Redesigning an Antibody Fv against a Radical SAM Core Domain-Containing Protein

Target, a radical SAM core domain-containing protein from Coriobacteriia: MVVRVRYVCYPVTTLGPGERLGIWVSGCSRSCPGCMSPELRESVATDEVPVDELLGAVRSRRDRYDGVTISGGEPFDQASELAELVRGLRELTDHVLVYTGYRREELEADASRAAALEGVDVLIDGPYERGLDDGRGIRGSANQRVWRLSANAGDFDYEGAERATQSFVFDDVVFMAGLT
Starting antibody Fv, heavy then light, each chain numbered sequentially from its first residue: VH: QVQLVQSGGEVKKPGASVKVSCKASGYTFDDTPISWVRQAPGQGLEWMGWIFYNSDYKNYEQKFQGRVTMTTDTSTGTAYMELRSLTSDDTAVYYCARDRDSKYQIILVLFLHVWGQGTTVTVSS VL: DIQLTQSPDSLAVSLGERATINCKSSQSLYLSIVKENALAWYQQKPGQPPKLLIYWGDIRHSGVPDRFSGSGSGTDFTLTISSLQAEDVAVYYCQQERFGTITFGGGTKVDIK

Computed backbone of the complex, before any changes:
């Protein structure tokens, strides 16, 4: 099974509690005005990664991660691949956080997307809306909702945490993770 | 500048054990494991395993599973490799080696940038 | 279970001439996630530890002379010394690492002749 992934970063400290593995998928069927990551809307062939290759690579570096954050384009536009990826990542962490432009209700109405939610501990749902960006917490805008889907979500202040950004360097590309 | 300094050479009898140390200087072990590689006289390089600093996370080459134990001491920045039930076939130079530190990127492939000076272990009656 | 086969086992090259060392992998070393080949080359002189020359298949390590170059992709890789110098007499090893297991090639001895 092949998932489309643009970036994998560690340690990510700006998108959830602890030192996290960050995964940014590519491809998004949405056309949100003011998209925070417009470069990730379209996939290219070189984004294609076998899920078992990705899992093998991250497993070979650490046996445990404080958490995993999955963002990018739209993770749930690759629901079957996302489900397989999350299932494997749960062997490495108890805390899986996923950003989506869909509403939770939309995900639960589709069988494959609903199945992909089963391993997710925190879901941040809803489209990013620049006019509603209040500069607080790790949701992008105030219309987005934080769903604590399991006890593993813990007491982290997803809505009020102080924002920060990180830079990751890939050859001649600088990738910025986090929120301003 | 990172340096790996190993313990001195040893002579052992068959059936004994040997424990080789590898101390890092220049900075701490963080997200990069230490690998152990040996080389018998006139032979090529043979990877034995790696261990992550300050954890139980380790990977041994199958040939050594059951005979090797790798450990670390975080307070001194020292890694150890113990090989048990020695035979004359274990006569070799034993190296520790590591990749560079990368605090802000996941290291997906291990390349051995820094090598210790080697420890000669001789197993003879 | 990746095996690396180096050829030739030994090579004699006149000073100033080209030396070519091959490394063949039993499986592809191309990693899709980084879009790079997981292969390195090492030089070892007598009585010394190995020294990294090339990593990611074709990137020279800092301080390595321009006459050393790596090429190839997937399963077939080459180390080239464009103009052999006296100090290049050594054994050369390729190395792979995918998913936490390191394998070395058997080595290629390079001599002047």
């Amino acid at each position: 099974m092949v998932v489309r992934v643009r970036y994998v970063c560690y340690p990510v400290t700006t998108l959830g509690p602890g030192e996290r593995l960050g995964i940014w998928v590519s491809g998004c069927s949405r056309s949100c005005p003011g998209c925070m990551s417009p470069e990730l809307r379209e996939s290219v062939a070189t984004d294609e990664v076998p899920v078992d290759e990705l899992l093998g690579a991250v497993r070979s570096r650490r046996d445990r991660y404080d958490g995993v954050t999955i963002s990018g384009g739209e993770p749930f536009d690759q629901a079957s691949e996302l489900a397989e990826l999350v299932r494997g990542l749960r062997e490495l962490t108890d805390h899986v956080l996923v950003y989506t432009g869909y509403r939770r209700e939309e995900l639960e109405a589709d069988a494959s997307r609903a199945a992909a939610l089963e391993g997710v501990d925190v879901l941040i749902d809803g489209p990013y809306e620049r006019g509603l960006d209040d500069g607080r917490g790790i949701r992008g805008s105030a219309n987005q909702r934080v769903w604590r889907l399991s006890a593993n979500a813990g007491d982290f202040d997803y809505e009020g945490a102080e924002r920060a950004t990180q830079s990751f360097v890939f050859d001649d590309v600088v990738f910025m993770a986090g929120l301003t | 500048q990172v340096q790996l300094v190993q313990s001195g050479g040893e002579v052992k009898k068959p059936g004994a054990s040997v424990k080789v140390s590898c101390k890092a200087s220049g900075y701490t072990f963080d997200d990069t494991p230490i690998s152990w590689v040996r080389q018998a006289p006139g032979q090529g390089l043979e990877w034995m395993g790696w261990i992550f600093y300050n954890s139980d996370y380790k990977n041994y080459e199958q040939k050594f599973q059951g005979r090797v134990t790798m450990t670390t001491d975080t307070s001194t920045g020292t890694a150890y490799m113990e090989l048990r039930s020695l035979t004359s076939d274990d006569t070799a130079v034993y190296y520790c080696a590591r990749d560079r530190d990368s605090k802000y990127q996941i290291i997906l492939v291990l390349f051995l940038h820094v090598w210790g000076q080697g420890t000669t272990v001789t197993v003879s009656s | 279970d990746i095996q690396l086969t180096q050829s030739p086992d030994s090579l004699a090259v006149s000073l100033g001439e080209r030396a070519t060392i091959n490394c063949k992998s039993s499986q592809s070393l191309y990693l899709s996630i980084v879009k790079e080949n997981a292969l390195a080359w090492y030089q070892q002189k007598p009585g010394q530890p190995p020294k990294l020359l090339i990593y990611w298949g074709d990137i020279r390590h800092s301080g390595v002379p321009d006459r050393f170059s790596g090429s190839g992709s997937g399963t077939d890789f080459t180390l080239t010394i464009s103009s052999l110098q006296a100090e290049d007499v050594a054994v050369y090893y390729c190395q792979q690492e995918r998913f936490g297991t390191i394998t070395f090639g058997g080595g290629t001895k390079v001599d002047i002749k």

All structures and binding outcomes described here are computational estimates; none has been measured.

Trial 1. The mutations are heavy Phe52→Leu in CDR-H2 and heavy Leu110→Glu in CDR-H3. Predicted binding is far weaker, so the starting design remains the parent. In the parent, heavy Phe52 lies against the target's Arg61, and heavy Leu110 makes slight contact with the same arginine. The variant's modelled placement is too uncertain for its new contacts to be read. Leucine has no aromatic ring to set against an arginine, which may be part of the cost, but the two mutations are not separated.

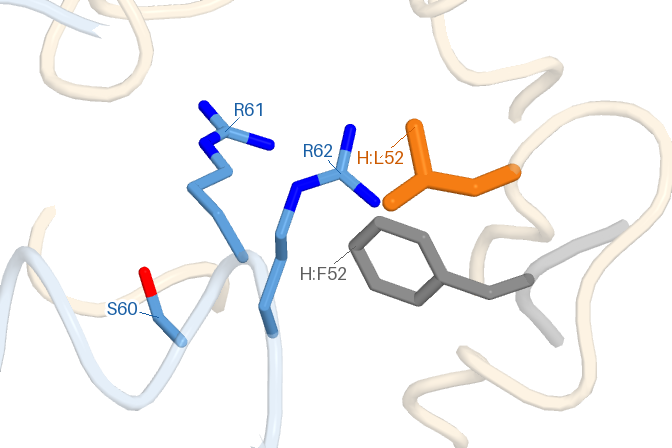
Heavy Phe52→Leu near target residues Ser60, Arg61 and Arg62, with the old side chain in gray, the new one in orange and the target's residues in blue. The close-ups each come from a single predicted structure, whose polar contacts are dashed; a bond that most other predictions lack is treated as absent in the text.

Trial 2. The mutation is heavy Tyr104→Asn in CDR-H3. Predicted binding is stronger, and the variant becomes the parent. Tyr104 has only light contact with the target's Tyr10 and Phe168; Asn104 has equally light contact with Tyr10 and Pro11. More changes around it: heavy Phe52 now also meets target Arg64, heavy Tyr57 reaches Arg61 and light Ile33 reaches Glu53, while heavy Asp31 loses its salt bridge with Arg62 and heavy Ile106 leaves Arg61. Perhaps the smaller side chain lets neighboring residues settle better.

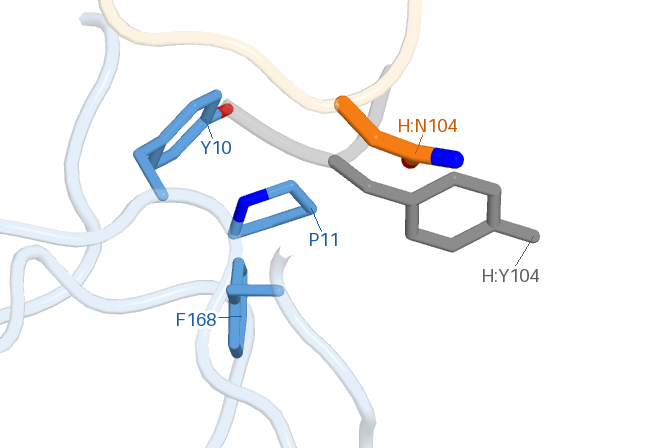
Heavy Tyr104→Asn near target residues Tyr10, Pro11 and Phe168.

Trial 3. The mutation is heavy Asp101→Tyr in CDR-H3. It is expected to reduce affinity, and the parent is unchanged. Neither the aspartate nor the tyrosine holds a steady contact with the target, and the only difference noted elsewhere is a gain, heavy Leu108 settling against the target's Ala57. The contacts do not explain the loss.

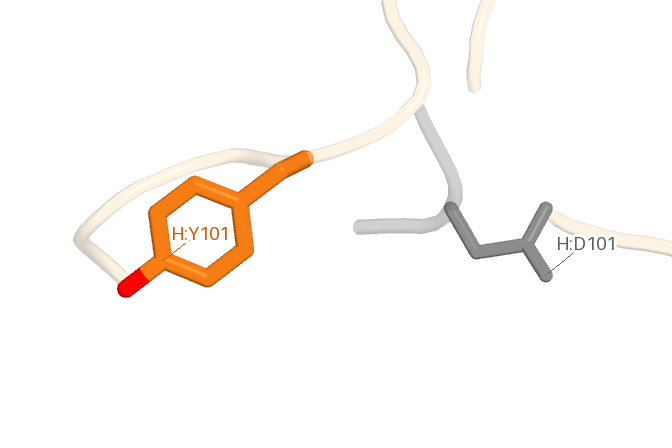
Heavy Asp101→Tyr, with the old binder laid onto the new pose and no target residue close enough to be drawn.

Trial 4. The mutations are light Leu31→His in CDR-L1 and light Phe99→Ile in CDR-L3. Predicted binding is weaker, and the parent stays. Leu31 had rested against the target's Glu53, but His31 finds no steady partner. Phe99 had covered Glu53 and Gly56; Ile99 keeps only Gly56. The backbones of light Ser32 and Ile33 also lose their hydrogen bonds to Glu53. The heavy chain gains in exchange: Asp31 forms a salt bridge with target Arg62, Ile106 meets Arg61, and the backbone of Leu108 hydrogen-bonds to Arg61. The smaller isoleucine probably covers less of the target, though the share of each mutation is unknown.

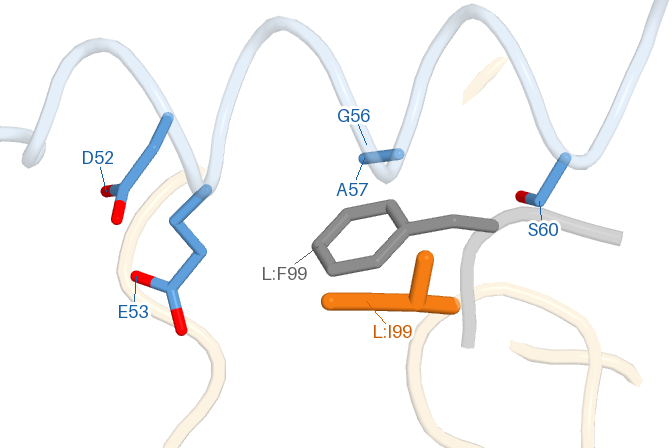
Light Phe99→Ile near target residues Asp52, Glu53, Gly56, Ala57 and Ser60.

Trial 5. The mutations are light Leu31→Glu in CDR-L1 and light Gly100→Phe in CDR-L3. Together they are expected to reduce affinity greatly, and the parent holds. In the parent, Leu31 sits against the target's Glu53, while Gly100 lies at the edge of Ser60 and Arg61. The variant's pose is not predicted reliably, so its contacts cannot be described. A glutamate at position 31 would bring negative charge toward the target's own Glu53, a plausible source of repulsion, but the phenylalanine may matter as much.

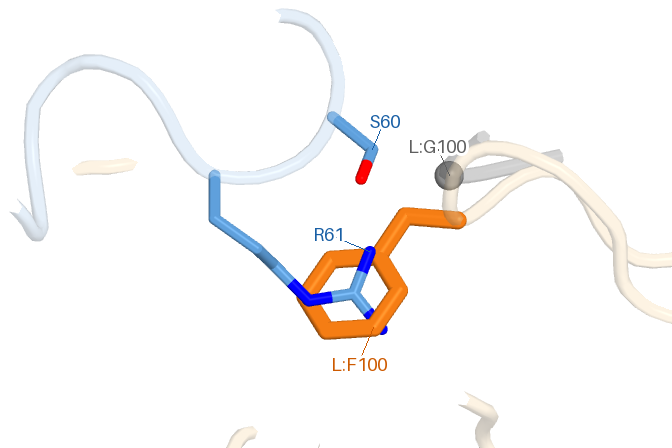
Light Gly100→Phe near target residues Ser60 and Arg61, with the variant laid onto the earlier design's pose.

Trial 6. The mutations are heavy Phe52→Tyr in CDR-H2, heavy Asp101→Tyr in CDR-H3 and light Ser32→Tyr in CDR-L1. Predicted binding is stronger, and all three pass into the new parent. Light Ser32 touched the target's Val49; Tyr32 covers Val49, Pro50 and Glu53, and its backbone keeps the hydrogen bond to Glu53. Heavy Tyr52 has looser contact, grazing Ser60 and Arg61 where Phe52 lay against Arg61 and Arg64. Tyr101 again has no steady contact. Elsewhere heavy Ser55 hydrogen-bonds to target Asp63 and heavy Leu108 meets Ala57, while heavy Tyr57 leaves Arg61. The broader reach of light Tyr32 is a likely contributor. Asp101→Tyr alone weakened predicted binding in this same parent, so the gain must depend on the other mutations or on the combination.

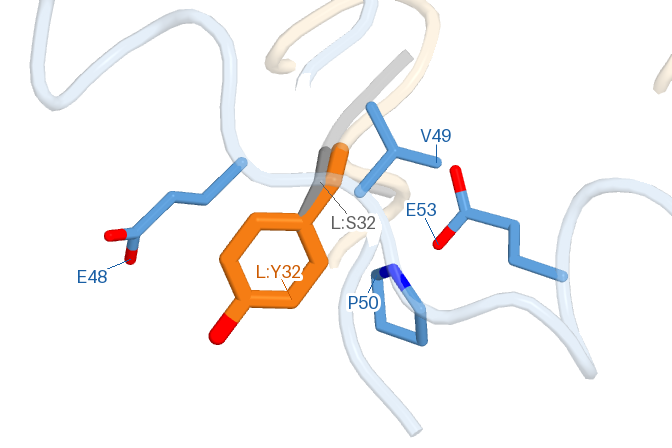
Light Ser32→Tyr near target residues Glu48, Val49, Pro50 and Glu53.

Trial 7. The mutations are heavy Pro33→Tyr in CDR-H1 and heavy Leu112→Phe in CDR-H3. The pair is expected to enhance affinity greatly and becomes the parent. Pro33 had no steady contact, whereas Tyr33 lies against the target's Arg61. Position 112 has no steady contact before or after. Heavy Tyr52 now also rests on target Asp63. An aromatic ring beside an arginine is often favorable, which makes Tyr33 the more visible candidate, but Phe112 is never tested apart from it.

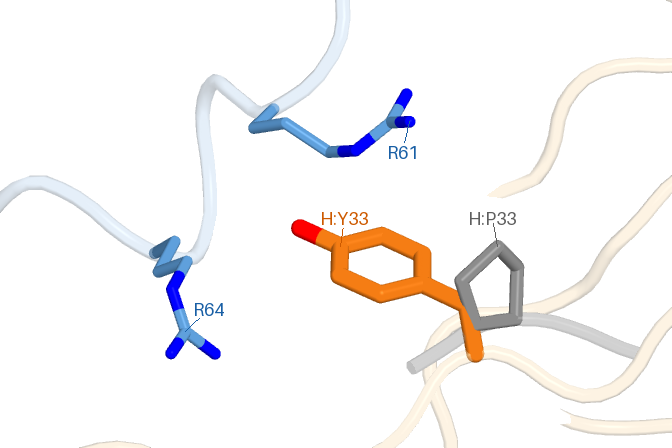
Heavy Pro33→Tyr near target residues Arg61 and Arg64.

Trial 8. The mutation is light Gly100→Asn in CDR-L3. Predicted binding is far weaker, and the parent is kept. Locally the asparagine looks like an improvement: glycine only grazes the target's Ser60, while Asn100 lies against it and hydrogen-bonds to Arg61. Heavy Trp50 and Tyr57 also reach Arg61, and the Tyr57 side chain hydrogen-bonds to the backbone of Arg62. Against this, heavy Asp31 loses its salt bridge with target Arg64, heavy Tyr52 leaves Asp63 and heavy Ile107 leaves Arg61. The added bulk may disturb the heavy chain's fit.

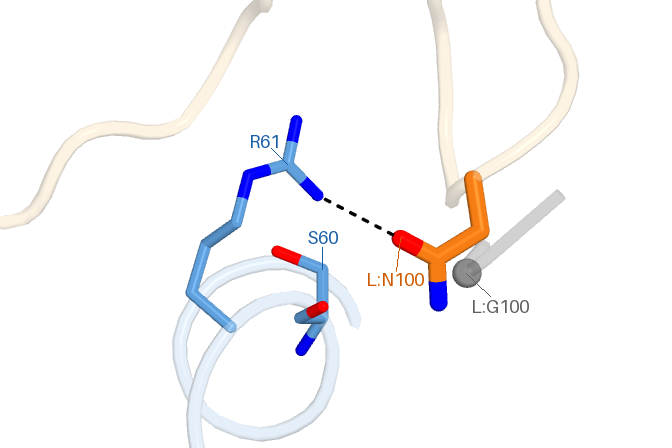
Light Gly100→Asn near target residues Ser60 and Arg61.

Trial 9. The mutations are heavy Tyr52→Pro and heavy Ser55→Thr in CDR-H2, with light Gly100→Arg in CDR-L3. Predicted binding is much weaker, and the parent does not change. Light Arg100 gains a good deal: a salt bridge with the target's Asp63, a side-chain hydrogen bond to the backbone of Arg59 and contact with Ser60. But Pro52 and Thr55 both lose the parent's contacts with Asp63, and the whole pose shifts. Light Ile33 then meets target Val49 and light Phe99 meets Glu53 and Gly56, while heavy Asp31 loses its salt bridge with Arg64 and heavy Ile107 loses both its backbone hydrogen bond to Arg61 and its packing there. Bulk at light position 100 may again be harmful, though three mutations are mixed here.

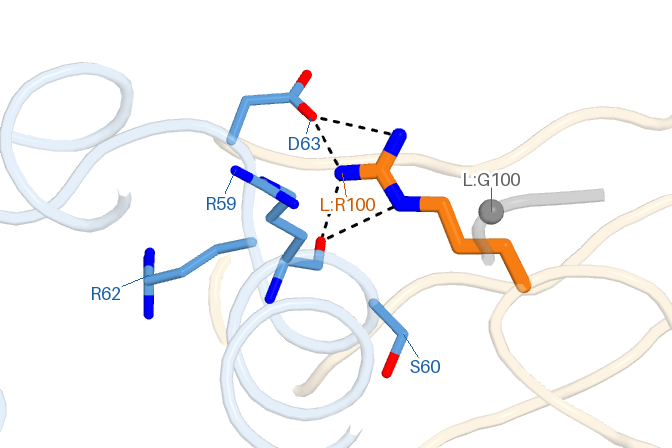
Light Gly100→Arg near target residues Arg59, Ser60, Arg62 and Asp63.

Trial 10. The mutations are heavy Tyr57→Glu in CDR-H2 and heavy Lys103→Pro in CDR-H3. Predicted binding is stronger, and the variant becomes the parent. The Tyr57 side chain hydrogen-bonded to the backbone of the target's Arg59; that of Glu57 hydrogen-bonds to the backbones of Arg62 and Asp63. Both residues lie against Arg62 and Asp63, although the glutamate also sits near the negative charge of Asp63. Pro103 gives up the backbone hydrogen bond that Lys103 made to Arg64. Nearby, heavy Trp50 meets target Ser60, Tyr52 meets Arg64 and Ser55 rests on Asp63, while Leu108 leaves Ala57. A negative side chain plausibly suits this arginine-rich surface.

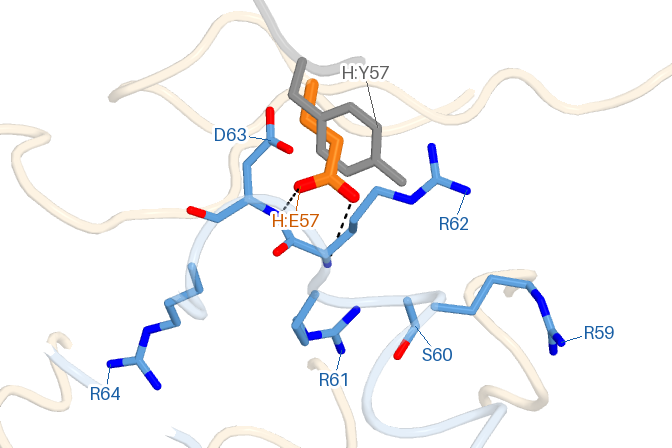
Heavy Tyr57→Glu near target residues Arg59, Ser60, Arg61, Arg62, Asp63 and Arg64.

Trial 11. The mutations are heavy Trp50→His in CDR-H2 and heavy Ile107→Trp in CDR-H3. They are expected to reduce affinity, and the parent remains. Trp50 had lain against the target's Ser60; His50 only skims Arg61. Trp107 keeps the backbone hydrogen bond to Arg61 and contact with that residue, but exchanges Arg64 for Tyr10. Heavy Glu57 gains a salt bridge with target Arg64, and heavy Ile106 gains contact with Val8 and a backbone hydrogen bond to Tyr65. Lost are the Asp31 salt bridge with Arg64 and the contacts of Tyr52 and the hydrogen bond of Ser55 with Asp63. The larger Trp107 may force this rearrangement, but His50 could be equally responsible.

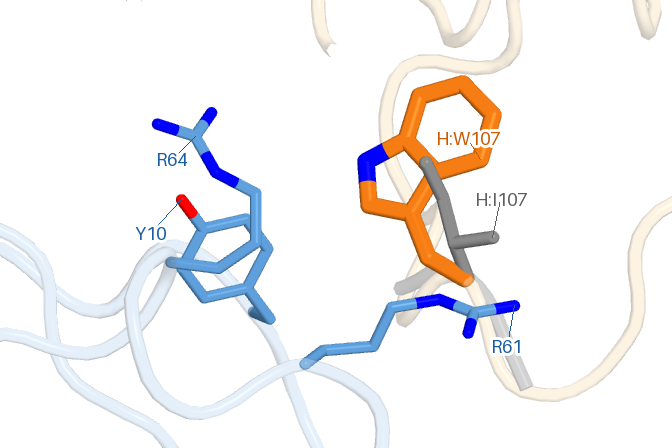
Heavy Ile107→Trp near target residues Tyr10, Arg61 and Arg64.

Trial 12. The mutation is heavy Glu57→Arg in CDR-H2. Predicted binding is weaker, and the parent stands. Arg57 forms a salt bridge with the target's Asp63, and its side chain hydrogen-bonds to the backbone of Arg59, but it sits near the positive charge of Arg62. Heavy Trp50 leaves target Ser60, and heavy Ser55 no longer rests on Asp63. Repulsion from the surrounding arginines may outweigh the new salt bridge.

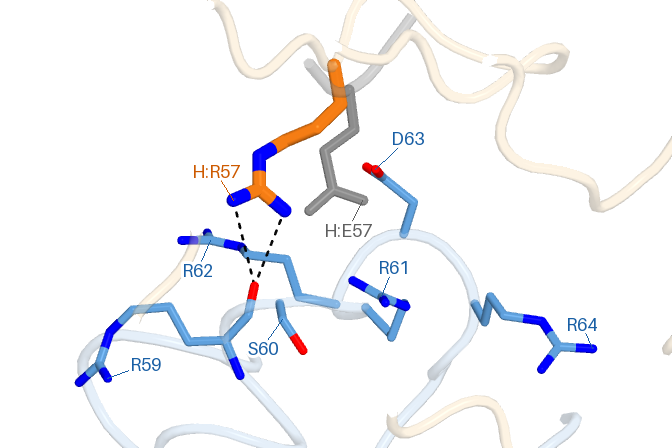
Heavy Glu57→Arg near target residues Arg59, Ser60, Arg61, Arg62, Asp63 and Arg64.

Trial 13. The mutation is heavy Glu57→Tyr in CDR-H2. This too is expected to reduce affinity, and the parent is retained. Tyr57 still lies against the target's Arg62 and Asp63 but lacks the glutamate's hydrogen bonds to their backbones. Heavy Tyr33 gains a hydrogen bond to Asp63 and heavy Leu108 meets Ala57, while heavy Trp50 leaves Ser60, Tyr52 leaves Arg64 and Ser55 loses its hydrogen bond to Asp63. Loss of the negative charge is a reasonable explanation. With Pro103 held constant, the comparison favors glutamate over tyrosine at this position.

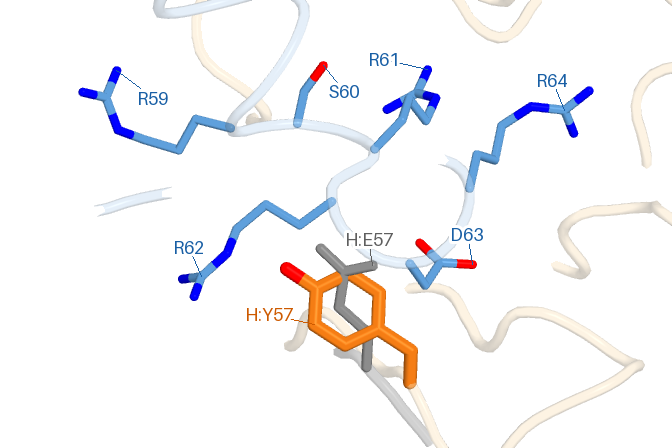
Heavy Glu57→Tyr near target residues Arg59, Ser60, Arg61, Arg62, Asp63 and Arg64.

Trial 14. The mutations are heavy Asp31→Asn and heavy Tyr33→Val, both in CDR-H1. Predicted binding is far weaker, and the parent is unchanged. Asp31 had a salt bridge with the target's Arg64, and Tyr33 lay against Arg61; neither replacement holds a steady contact. Heavy Trp50 also leaves Ser60, Ser55 no longer rests on Asp63 and Glu57 leaves Arg62, with only heavy Leu108 gaining contact, at Ala57. Asparagine carries no charge to pair with an arginine, a likely part of the loss, but valine's share cannot be separated.

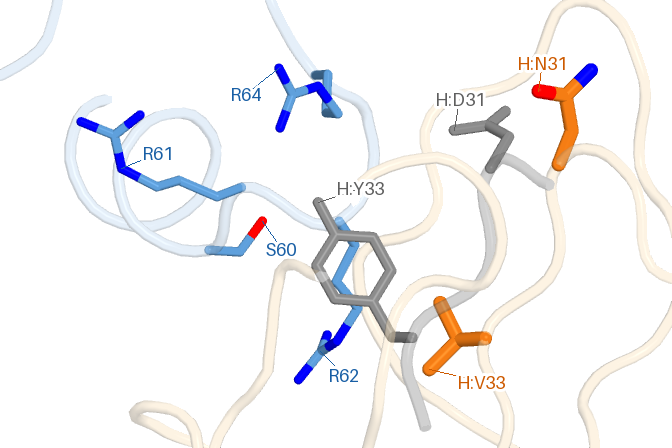
Heavy Asp31→Asn and heavy Tyr33→Val near target residues Ser60, Arg61, Arg62 and Arg64.

Trial 15. The mutations are heavy Tyr33→Phe in CDR-H1, heavy Tyr52→Lys in CDR-H2 and heavy Leu108→Phe in CDR-H3. Together they are expected to reduce affinity greatly, and the parent holds. Phe33 loses the tyrosine's contact with the target's Arg61, and Lys52 loses contact with Asp63 and Arg64. Phe108 does lie against Arg61, where Leu108 made only marginal contact with Ala57 and Arg61. The pose shifts: heavy Ile106 meets target Val8 and light Phe99 meets Glu53, but the heavy Asp31 salt bridge with Arg64, the Trp50 contact with Ser60 and the Ser55 hydrogen bond to Asp63 disappear. A positive lysine is probably ill suited to this arginine cluster, though no single mutation can be blamed.

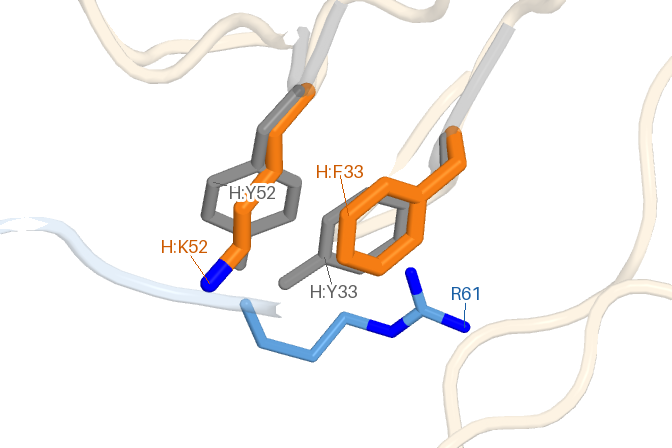
Heavy Tyr33→Phe and heavy Tyr52→Lys near target residue Arg61, with the old binder laid onto the new pose.

Trial 16. The mutations are heavy Asp31→Ser in CDR-H1, heavy Ile107→Val in CDR-H3 and light Tyr32→Thr in CDR-L1. Predicted binding is much weaker, and the parent is kept. Ser31 has no steady contact in place of the salt bridge with the target's Arg64. Val107 keeps its backbone hydrogen bond to Arg61 but no longer rests on Arg61 or Arg64. Light Thr32 stays against Val49 and Pro50, keeps its backbone hydrogen bond to Glu53 and adds another, yet no longer packs against Glu53. Heavy Pro103 gains a backbone hydrogen bond to Arg64, while Trp50 leaves Ser60, Ser55 no longer rests on Asp63 and the Glu57 side chain loses its hydrogen bond to the backbone of Arg62. All three replacements are smaller, so lost coverage may contribute, in proportions that remain unknown.

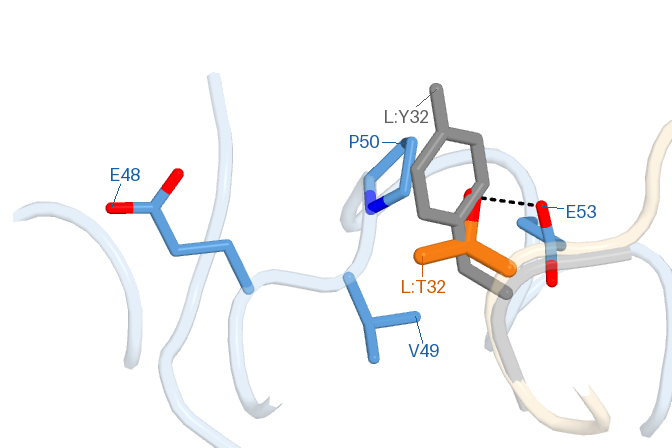
Light Tyr32→Thr near target residues Glu48, Val49, Pro50 and Glu53.

The best design overall is the variant from Trial 10. It carries heavy Tyr33, Tyr52, Glu57, Tyr101, Pro103, Asn104 and Phe112, and light Tyr32. Its predicted binding is far stronger than that of the starting design, and its modelled interface is confident.

Final design, heavy then light: VH: QVQLVQSGGEVKKPGASVKVSCKASGYTFDDTYISWVRQAPGQGLEWMGWIYYNSDEKNYEQKFQGRVTMTTDTSTGTAYMELRSLTSDDTAVYYCARDRYSPNQIILVLFFHVWGQGTTVTVSS VL: DIQLTQSPDSLAVSLGERATINCKSSQSLYLYIVKENALAWYQQKPGQPPKLLIYWGDIRHSGVPDRFSGSGSGTDFTLTISSLQAEDVAVYYCQQERFGTITFGGGTKVDIK

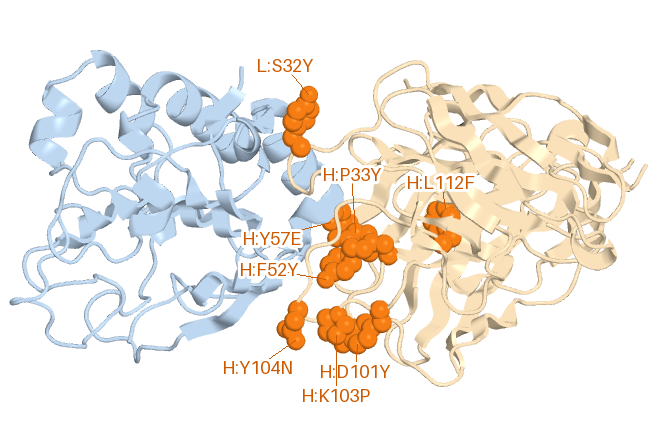
The whole final complex, with the target in pale blue, the binder in pale orange and the side chains that differ from the start as orange spheres.

What this target wants from a binder, as far as the predictions show, is a heavy chain fitted to the arginine-rich stretch from Arg59 to Arg64 and a light chain fitted to the surface around Val49, Pro50 and Glu53. The clearest lesson is at heavy position 57, where glutamate is favored over both arginine and tyrosine in single-mutation comparisons. At heavy 104, asparagine is favored over tyrosine, and at light 100, glycine is favored over asparagine; larger residues there also accompany losses, even when they add contacts.

Other preferences are less certain because the mutations came together. The predictions favor tyrosine at heavy 33 and 52, against Arg61, Asp63 and Arg64, and isoleucine at heavy 107. Aspartate at heavy 31 can pair with an arginine, and both replacements accompany large losses, yet Trial 2 improved while losing such a salt bridge. On the light chain, leucine at 31, tyrosine at 32 and phenylalanine at 99 appear to suit the surface near Glu53.

The predictions advise against adding positive charge beside the arginines, negative charge beside Glu53, or bulk at light 100. Negative charge is no universal remedy either, since glutamate at heavy 110 was part of a failed pair. Nor does a new hydrogen bond or salt bridge guarantee a gain: several variants acquired one while the rest of the interface loosened.